# A minibinder against a Variovorax monooxygenase

Our starting design was a 92-residue minibinder that presented a beta sheet to its target, an antibiotic biosynthesis monooxygenase from an unclassified Variovorax, or possibly one domain of it.

The target sequence: MKKVLRAWTFWIRSHLKEECGAYLDQFVLPELRRQPGNLRAAPLFRDLTDGTTQVVVASIWESMEHIRAYDGGSSAGPTLDPAIRAKILDRDTMVRHYVLDSIDDPALAMLAADELNAGSTGSTNA

The starting binder: PSPAALFAAFDAFLDEVEAENPEFEIVRDRDDNQIRIRLRRRGGDVLLFASLSHEEGKYYLFAPVDEEAEDEAAALEIIERFKRFLRSELAQ

Computed backbone of the complex, before any changes:
Amino acid sequence: MKKVLRAWTFWIRSHLKEECGAYLDQFVLPELRRQPGNLRAAPLFRDLTDGTTQVVVASIWESMEHIRAYDGGSSAGPTLDPAIRAKILDRDTMVRHYVLDSIDDPALAMLAADELNAGSTGSTNA
Amino acid sequence: PSPAALFAAFDAFLDEVEAENPEFEIVRDRDDNQIRIRLRRRGGDVLLFASLSHEEGKYYLFAPVDEEAEDEAAALEIIERFKRFLRSELAQ
């Protein structure tokens, strides 16, 4: 079963980064982490030179089937209430899905490492 | 018009805006199905963000007022409203 990275990207003023991170940690990421099939959820931040910050809500899932069970098979980004919308400068219209090819990609292998039990599968690839 | 022609026309419009307003620049971030823009005075902070995207057969404008369009004709109407909005913002 191939694992999948689910990503939704938006942009904020950089001075909101700490507030944004706290909101994500308190309300968004825990919800993702308790879903069946969720393996990881984390925010990614990239400061840009224009006073803005790119934010990615990233989550790793056991399969696309688990993602479809979570979001109903919709690739649409979340509906934003007006208070949240006022703080977001731009956003991707759609979530994006990336199939994790294998543990051969060192960057992605670290994100998936907790899923590989050394006693069952790790002995064949280590 | 095709999605590619629509994006090309939008890009040409942005070129016109920059030519008409030399104290402003429009930083563009583009791929096959979207264009994101940031408007700023040269050397200044970003004044306006907007993006136009085409996803799953629909067009989306993310700007101070979000809009969706089901086809190219409706997308052109949304873009025409954005053009008027942008020129109004640059006037004051």
């Amino acid at each position: 079963m191939k694992k999948v990275l689910r990503a939704w990207t938006f942009w904020i003023r950089s001075h909101l980064k700490e507030e944004c991170g706290a909101y994500l940690d308190q309300f968004v990421l825990p919800e993702l982490r308790r879903q069946p099939g969720n393996l990881r959820a984390a925010p990614l931040f990239r400061d840009l030179t224009d006073g803005t910050t790119q934010v990615v809500v990233a989550s790793i899932w056991e399969s696309m089937e688990h993602i479809r069970a979570y979001d109903g098979g919709s690739s649409a980004g979340p509906t934003l209430d007006p208070a949240i919308r006022a703080k977001i400068l731009d956003r991707d219209t759609m979530v994006r899905h990336y199939v994790l090819d294998s543990i051969d990609d060192p960057a992605l292998a670290m994100l998936a490492a907790d899923e590989l039990n050394a006693g069952s599968t790790g002995s064949t690839n280590a | 018009p095709s999605p590619a022609a629509l994006f090309a026309a939008f890009d040409a419009f942005l070129d016109e805006v920059e030519a008409e307003n030399p104290e402003f620049e429009i930083v563009r971030d583009r791929d096959d199905n979207q264009i994101r823009i940031r408007l700023r005075r040269r050397g200044g902070d970003v004044l306006l963000f907007a993006s136009l995207s085409h996803e799953e057969g629909k067009y989306y404008l993310f700007a101070p007022v979000d809009e969706e369009a089901e086809d190219e004709a409706a997308a052109l109407e949304i873009i025409e409203r954005f053009k008027r909005f942008l020129r109004s913002e640059l006037a004051q």

Every structure and outcome here came from computational prediction, with no laboratory measurement behind it.

In the middle of the interface, the binder's F49 and F62 rested on a stretch of the target around L89, and its S51 and S53 made hydrogen bonds to the target's D90 and T93. Salt bridges surrounded them, joining binder R36 to D90 and D92, R38 to D50, E55 to R96, and D66 to R85.

Each trial made one or more replacements in the best design so far, which we will call the template, and was compared with it. Replacements always refer to the binder, and the residues they touch to the target.

## The central strands and the loop beside R85

The first trial combined N33L, F49Y and F62M. N33 had no lasting contact with the target, F49 lay against T52 and L89, and F62 spanned R85 and I88 through R91. The variant's predicted binding underperformed the template's. The model could not place it reliably. Adding a hydroxyl at one central position and removing a ring from another may have spoiled the fit, but no single replacement could be blamed.

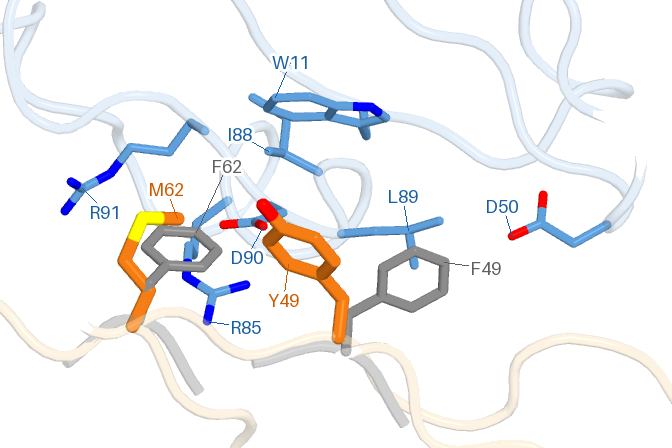
F62M and F49Y laid onto the template's pose, with old side chains in gray, new ones in orange, and target residues including W11, R85 and L89 in blue. Here and below, any dashes link polar atoms that lie close in one sampled model; a bond that most other predictions lack is treated as absent in the text.

Trial 2 made P64F, at a loop proline that only grazed R85. It appeared to have no effect on predicted binding. F64 made a backbone hydrogen bond to R85, as did its neighbor V65, while the binder's D66 switched its salt bridge from R85 to R91. The loop seemed to exchange one workable arrangement for another.

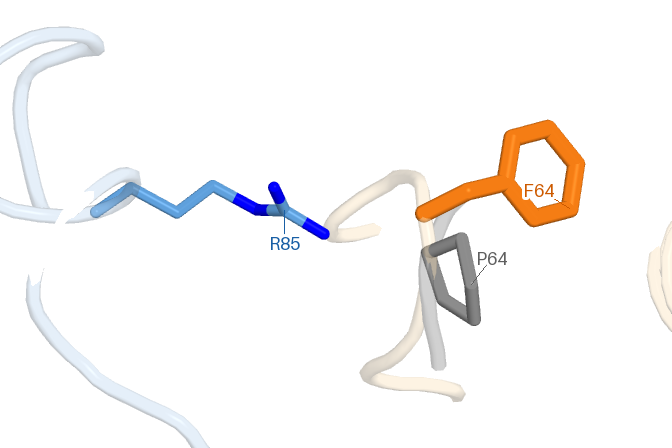
P64F beside the target's R85.

Trial 3 joined P64F with F49M and A63G. F49 had covered T52 and L89, A63 had a backbone hydrogen bond to R85, and P64 hardly reached that arginine. Together, the replacements strongly favored binding in the prediction, and the variant became the template.

M49 now lay against W11, L89 and D90, G63 kept the bond to R85, and F64 stayed marginal. The binder's V46 also gained a backbone-to-backbone hydrogen bond with D50, although F62 gave up some of its packing. A flexible methionine and the backbone freedom of glycine may have let the sheet settle better. Since P64F alone had been neutral, the gain presumably needed at least one of the other two.

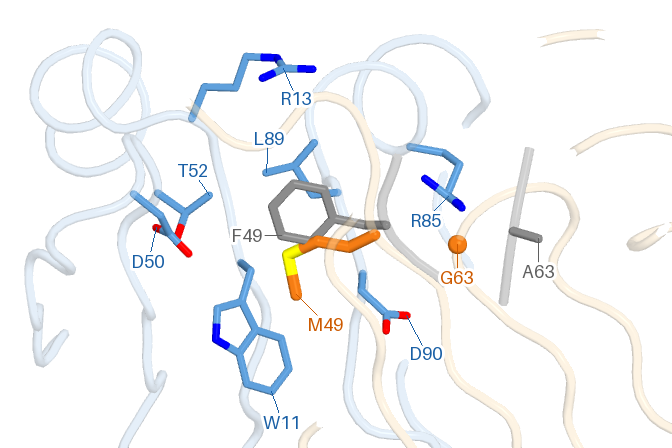
F49M and A63G among target residues including W11, R85, L89 and D90.

Trial 4 brought L47Q, F62L and D66T. The backbone of L47 had bonded to R13, F62 had rested on R91 and T93, and D66 had formed a salt bridge with R85. The set was predicted to be severely detrimental to binding, and no dependable pose emerged. Losing an aromatic ring or a charge pair could have explained it, as could putting a polar side chain in place of leucine.

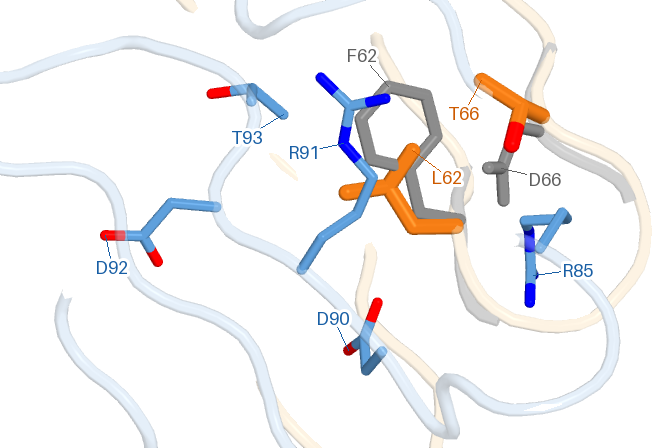
F62L and D66T laid onto the template's pose, near the target's R85, R91 and T93.

## The rim and its links to the center

Trial 5 tested E55H, at a glutamate that touched M94 and paired with R96. The computed call was no change in binding. Histidine lost the salt bridge but lay against T93 and M94, and the binder's R36 and S53 picked up hydrogen bonds. The charge pair was probably modest enough in value to be offset.

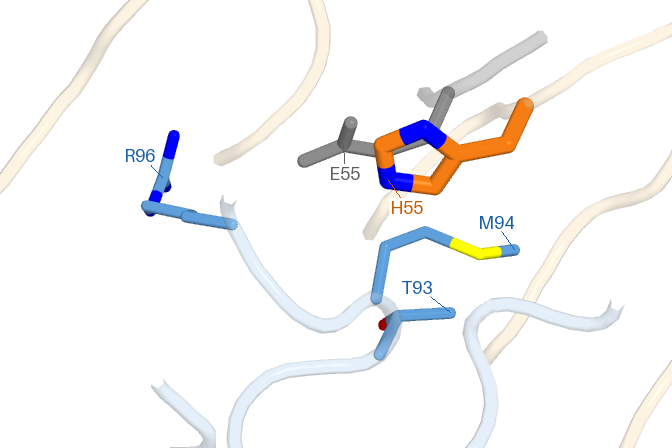
E55H with the target's T93, M94 and R96.

Trial 6 made D45E, lengthening a loop residue that leaned on D50. Under this replacement, predicted binding was unaffected. Glutamate reached G51 as well as D50, but it carried the same charge, and a little more contact at the rim apparently counted for little.

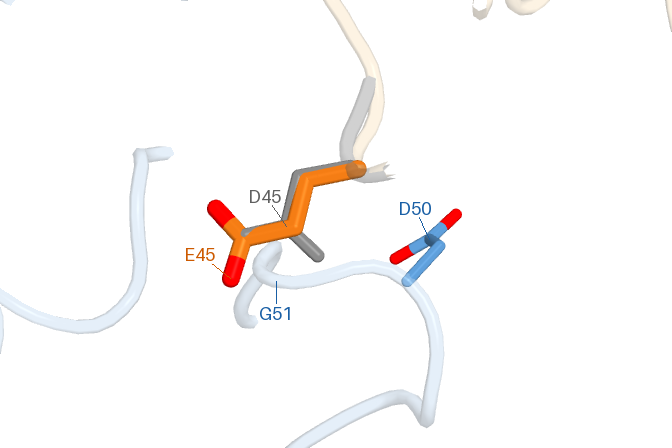
D45E next to the target's D50 and G51.

Trial 7 combined E56F, F62I and D66L. E56 had touched M94, F62 had lain on R91 and T93, and D66 had paired with R85. The variant's modelled binding fell far short of the template's, and its position on the target was uncertain. Two acids had become hydrophobic beside an arginine-rich surface, which may have been costly. The ring at 62 had also gone again, though once more alongside other changes.

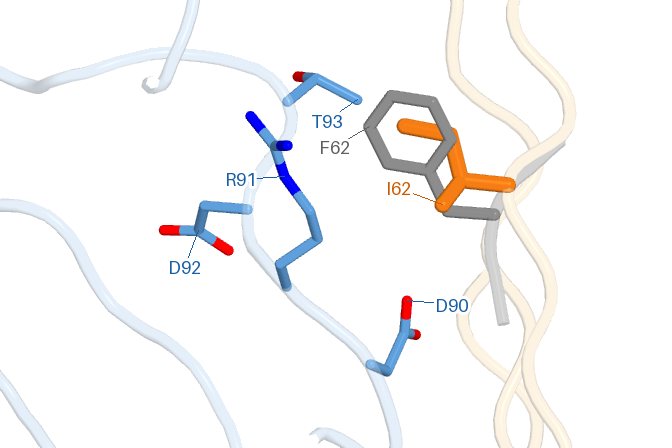
F62I laid onto the template's pose, against the target's D90 through T93.

Trial 8 made D45E, V46I and G63A. D45 had leaned on D50. V46 had packed against D50 and T52, with backbone bonds to R13 and D50, and G63 had bonded to R85. The combination appeared to impair predicted binding greatly, leaving no trustworthy pose. D45E had been harmless alone, so suspicion fell on the other two. Each added just one carbon, suggesting that at least one of these sites had little room to spare.

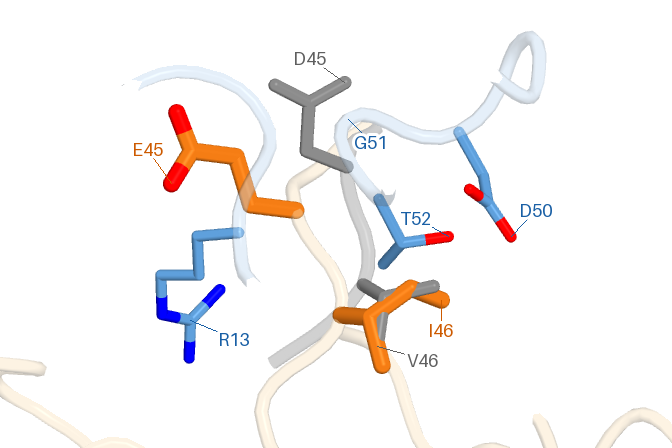
V46I and D45E laid onto the template's pose, near the target's R13, D50 and T52.

## Positions with little direct contact

Trial 9 was F64K, at the phenylalanine that only brushed R85. This replacement heavily disfavored binding in the model. Lysine bonded to the backbone of A86 and touched L89, but the binder's L47 and S51 lost backbone hydrogen bonds with R13 and D90. Proline and phenylalanine, both nonpolar, had performed alike in the starting design. A positive charge near R85 may have shifted the loop and disturbed the sheet.

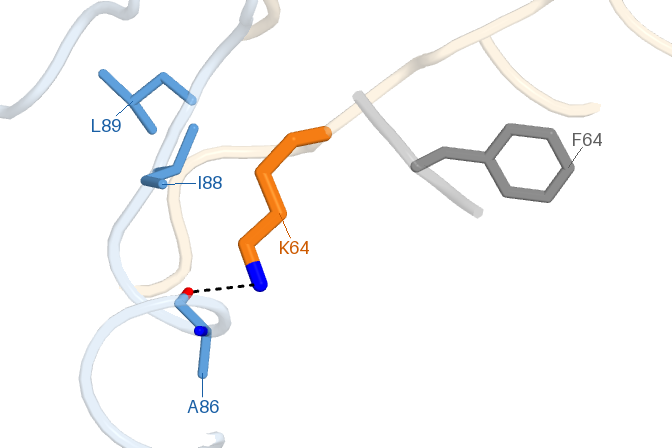
F64K with the target's A86, I88 and L89.

Trial 10 made A50Y, at a strand position scarcely in contact with D90. It was predicted to be highly detrimental to binding. Tyrosine came no more into contact than alanine had, and the binder's G63 lost its bond to R85. Side chains alternate along a strand, so with 49 and 51 facing the target, this ring probably pointed into the binder and crowded its core.

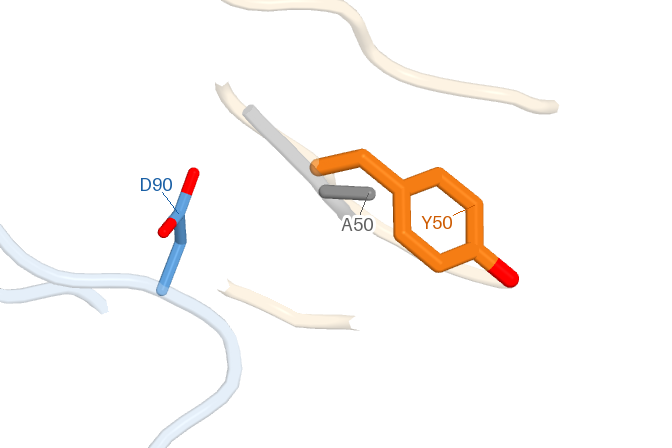
A50Y near the target's D90.

Trial 11 tried R40K, at an arginine just within reach of D50. The predicted verdict on binding was no change. Lysine held no persistent contact with the target, but it preserved the charge, and there had presumably been little contact to lose.

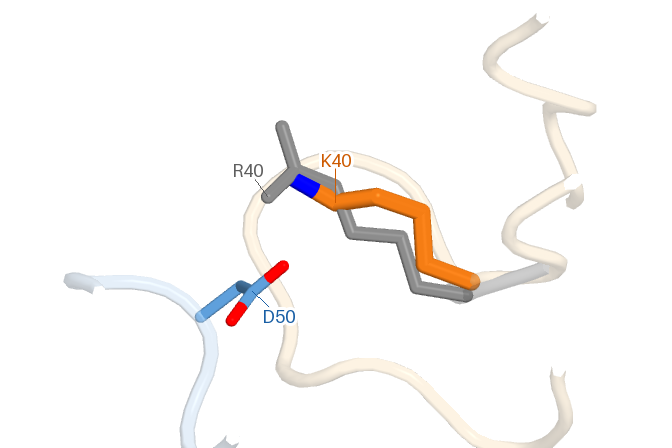
R40K near the target's D50.

## The helices and the edges of the sheet

Trial 12 made F85E in the binder's second helix, where the phenylalanine had no regular contact with the target. Under F85E, predicted binding was better, and this variant became the template. Glutamate stayed away from the target too. Elsewhere, the binder's R36 packed on D90, S53 bonded to T93, and F62 returned to R85 while leaving T93, and a few other contacts lapsed. An indirect effect through the fold or overall charge was possible, but the contacts did not explain the gain.

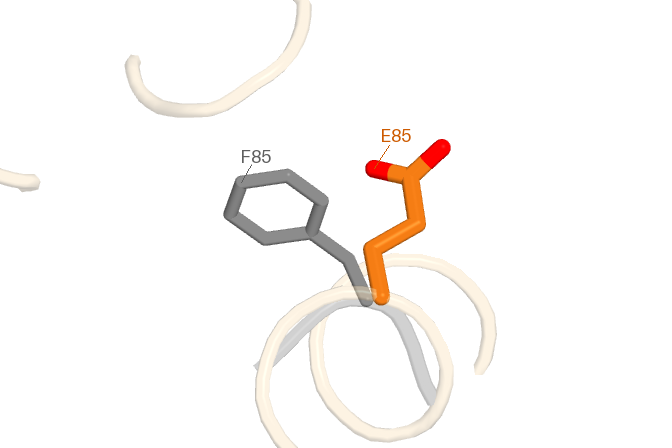
F85E in the binder, with no target residue close enough to draw.

Trial 13 combined E55H, V65T and I79V. E55 had touched M94 and paired with R96, V65 had skimmed R85, and I79 had sat away from the interface. The variant's computed binding paralleled the template's, which we kept. H55 retained the M94 contact, T65 made a backbone bond to R85, and V79 remained distant. Again, the salt bridge to R96 looked dispensable.

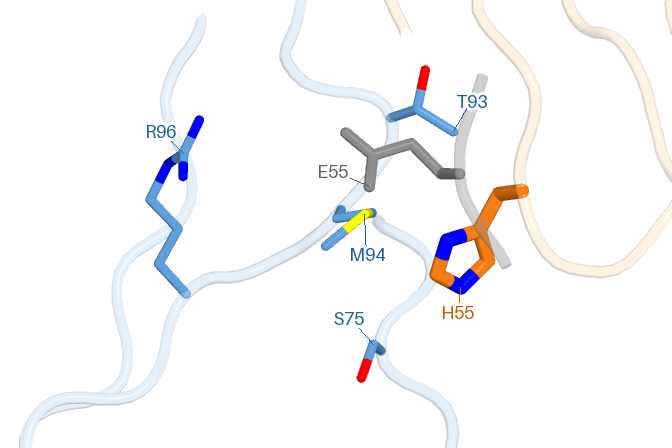
E55H with the target's S75, T93, M94 and R96.

Trial 14 isolated V65T, at that same valine on the fringe of R85. It appeared to leave predicted binding unchanged. This time threonine made only glancing contact. The two side chains have similar branched shapes, and the added hydroxyl seemed neither useful nor costly.

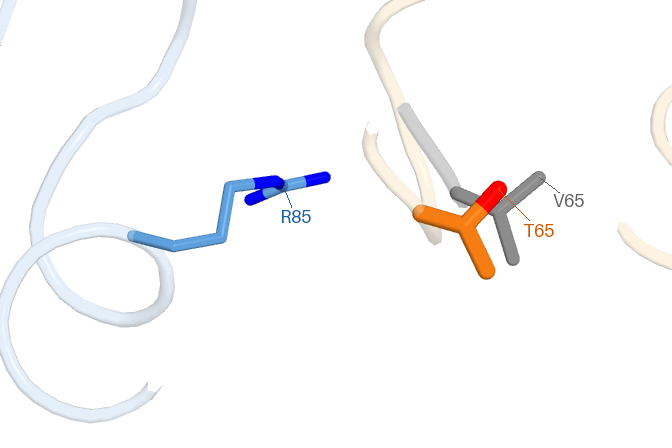
V65T beside the target's R85.

Trial 15 made F13A in the binder's first helix, at a residue with no sustained target contact. The replacement strongly disfavored modelled binding. Alanine made no contact either, but the binder's R36, Y60 and F62 lost packing against D90, M94 and L89 respectively, even as D66 regained its bridge to R85. Removing the ring probably left a cavity that weakened the support behind the sheet.

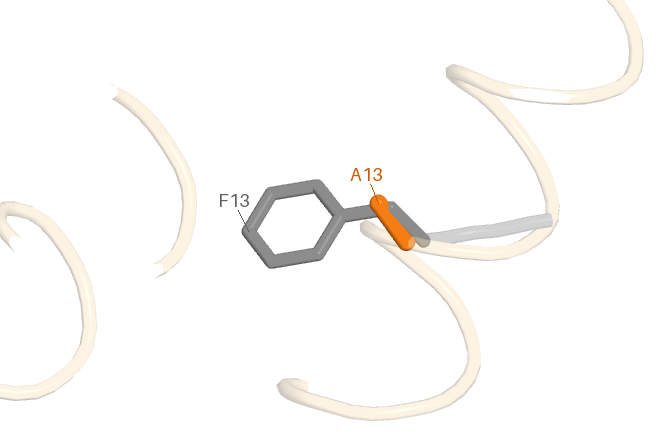
F13A in the binder, with no target residue near enough to show.

Trial 16 grouped V65T, I79V and E80R. V65 had lightly touched R85, while I79 and E80, in the second helix, had no stable contact with the target. The set was predicted to be neutral for binding. T65 made a backbone bond to R85, and the helix positions stayed clear of the target. Even a charge reversal was tolerated, perhaps because position 80 faced solvent.

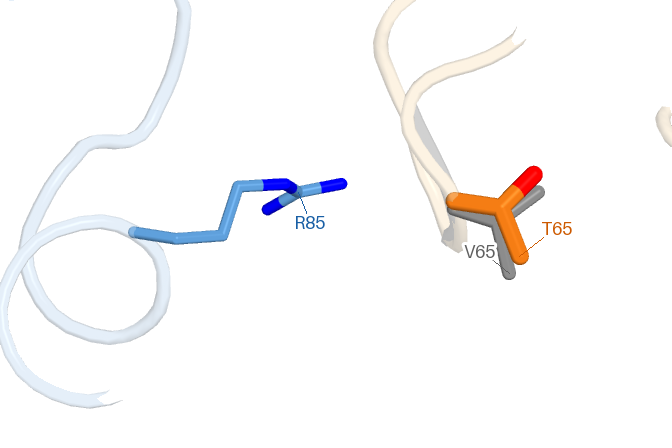
V65T and the neighboring target residue R85.

Trial 17 combined R40E, A50Y and G63Y. R40 and A50 had been on the margins of D50 and D90 respectively, and G63 had bonded to R85 through its backbone. The computed call was a large loss of binding, with no credible pose. A50Y had already been damaging alone. An acid near D50 and a bulky ring in place of glycine may have added to the trouble.

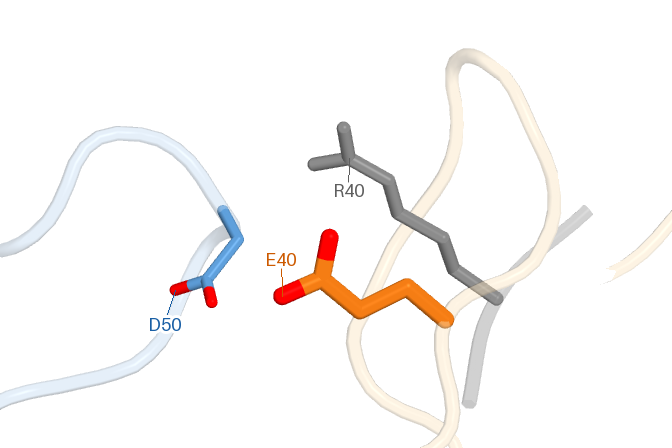
R40E laid onto the template's pose, near the target's D50.

## What the target wanted

The best design overall came from trial 12 and carried F49M, A63G, P64F and F85E. Its predicted binding was far better than that of the start, and its interface was modelled with confidence.

Its sequence: PSPAALFAAFDAFLDEVEAENPEFEIVRDRDDNQIRIRLRRRGGDVLLMASLSHEEGKYYLFGFVDEEAEDEAAALEIIERFKRELRSELAQ

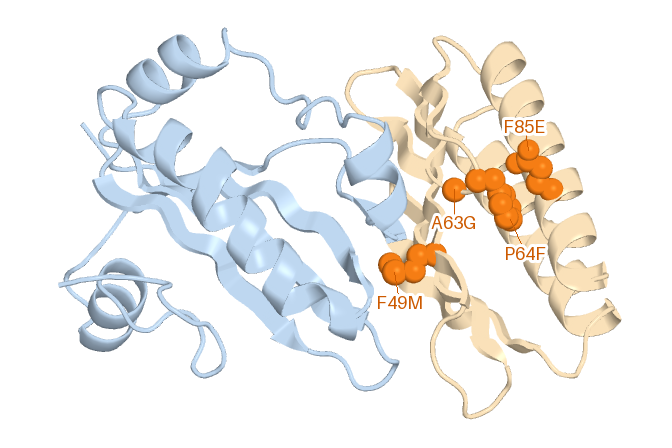
The final complex, with the target in pale blue, the binder in pale orange, and side chains that differ from the start as orange spheres.

The predictions favored a binder with methionine at 49 against the target's W11, L89 and D90, phenylalanine at 62 across R85 and I88 through R91, and glycine at 63 bonding to R85. Valine at 46 and leucine at 47 held the target's R13 through backbone bonds. These preferences rested on combined replacements, so their individual weights remained uncertain.

Around that center, the best design matched the target's charges, with R36 facing D90 and D92, R38 facing D50, and D66 facing R91. Its serines at 51 and 53 supplied hydrogen bonds, and Y60 covered T93 and M94. The binder's R36, R38, serines and Y60 were never varied. Positions 40, 45, 55 and 65 accepted the modest changes tried.

Beyond the direct contacts, the predictions favored a small residue at 50, a nonpolar one at 64, phenylalanine at 13 and glutamate at 85. They argued against crowding or hollowing out the structure behind the sheet, placing lysine at 64 near the target's R85, and, more tentatively, giving up the ring at 62 or the acid at 66.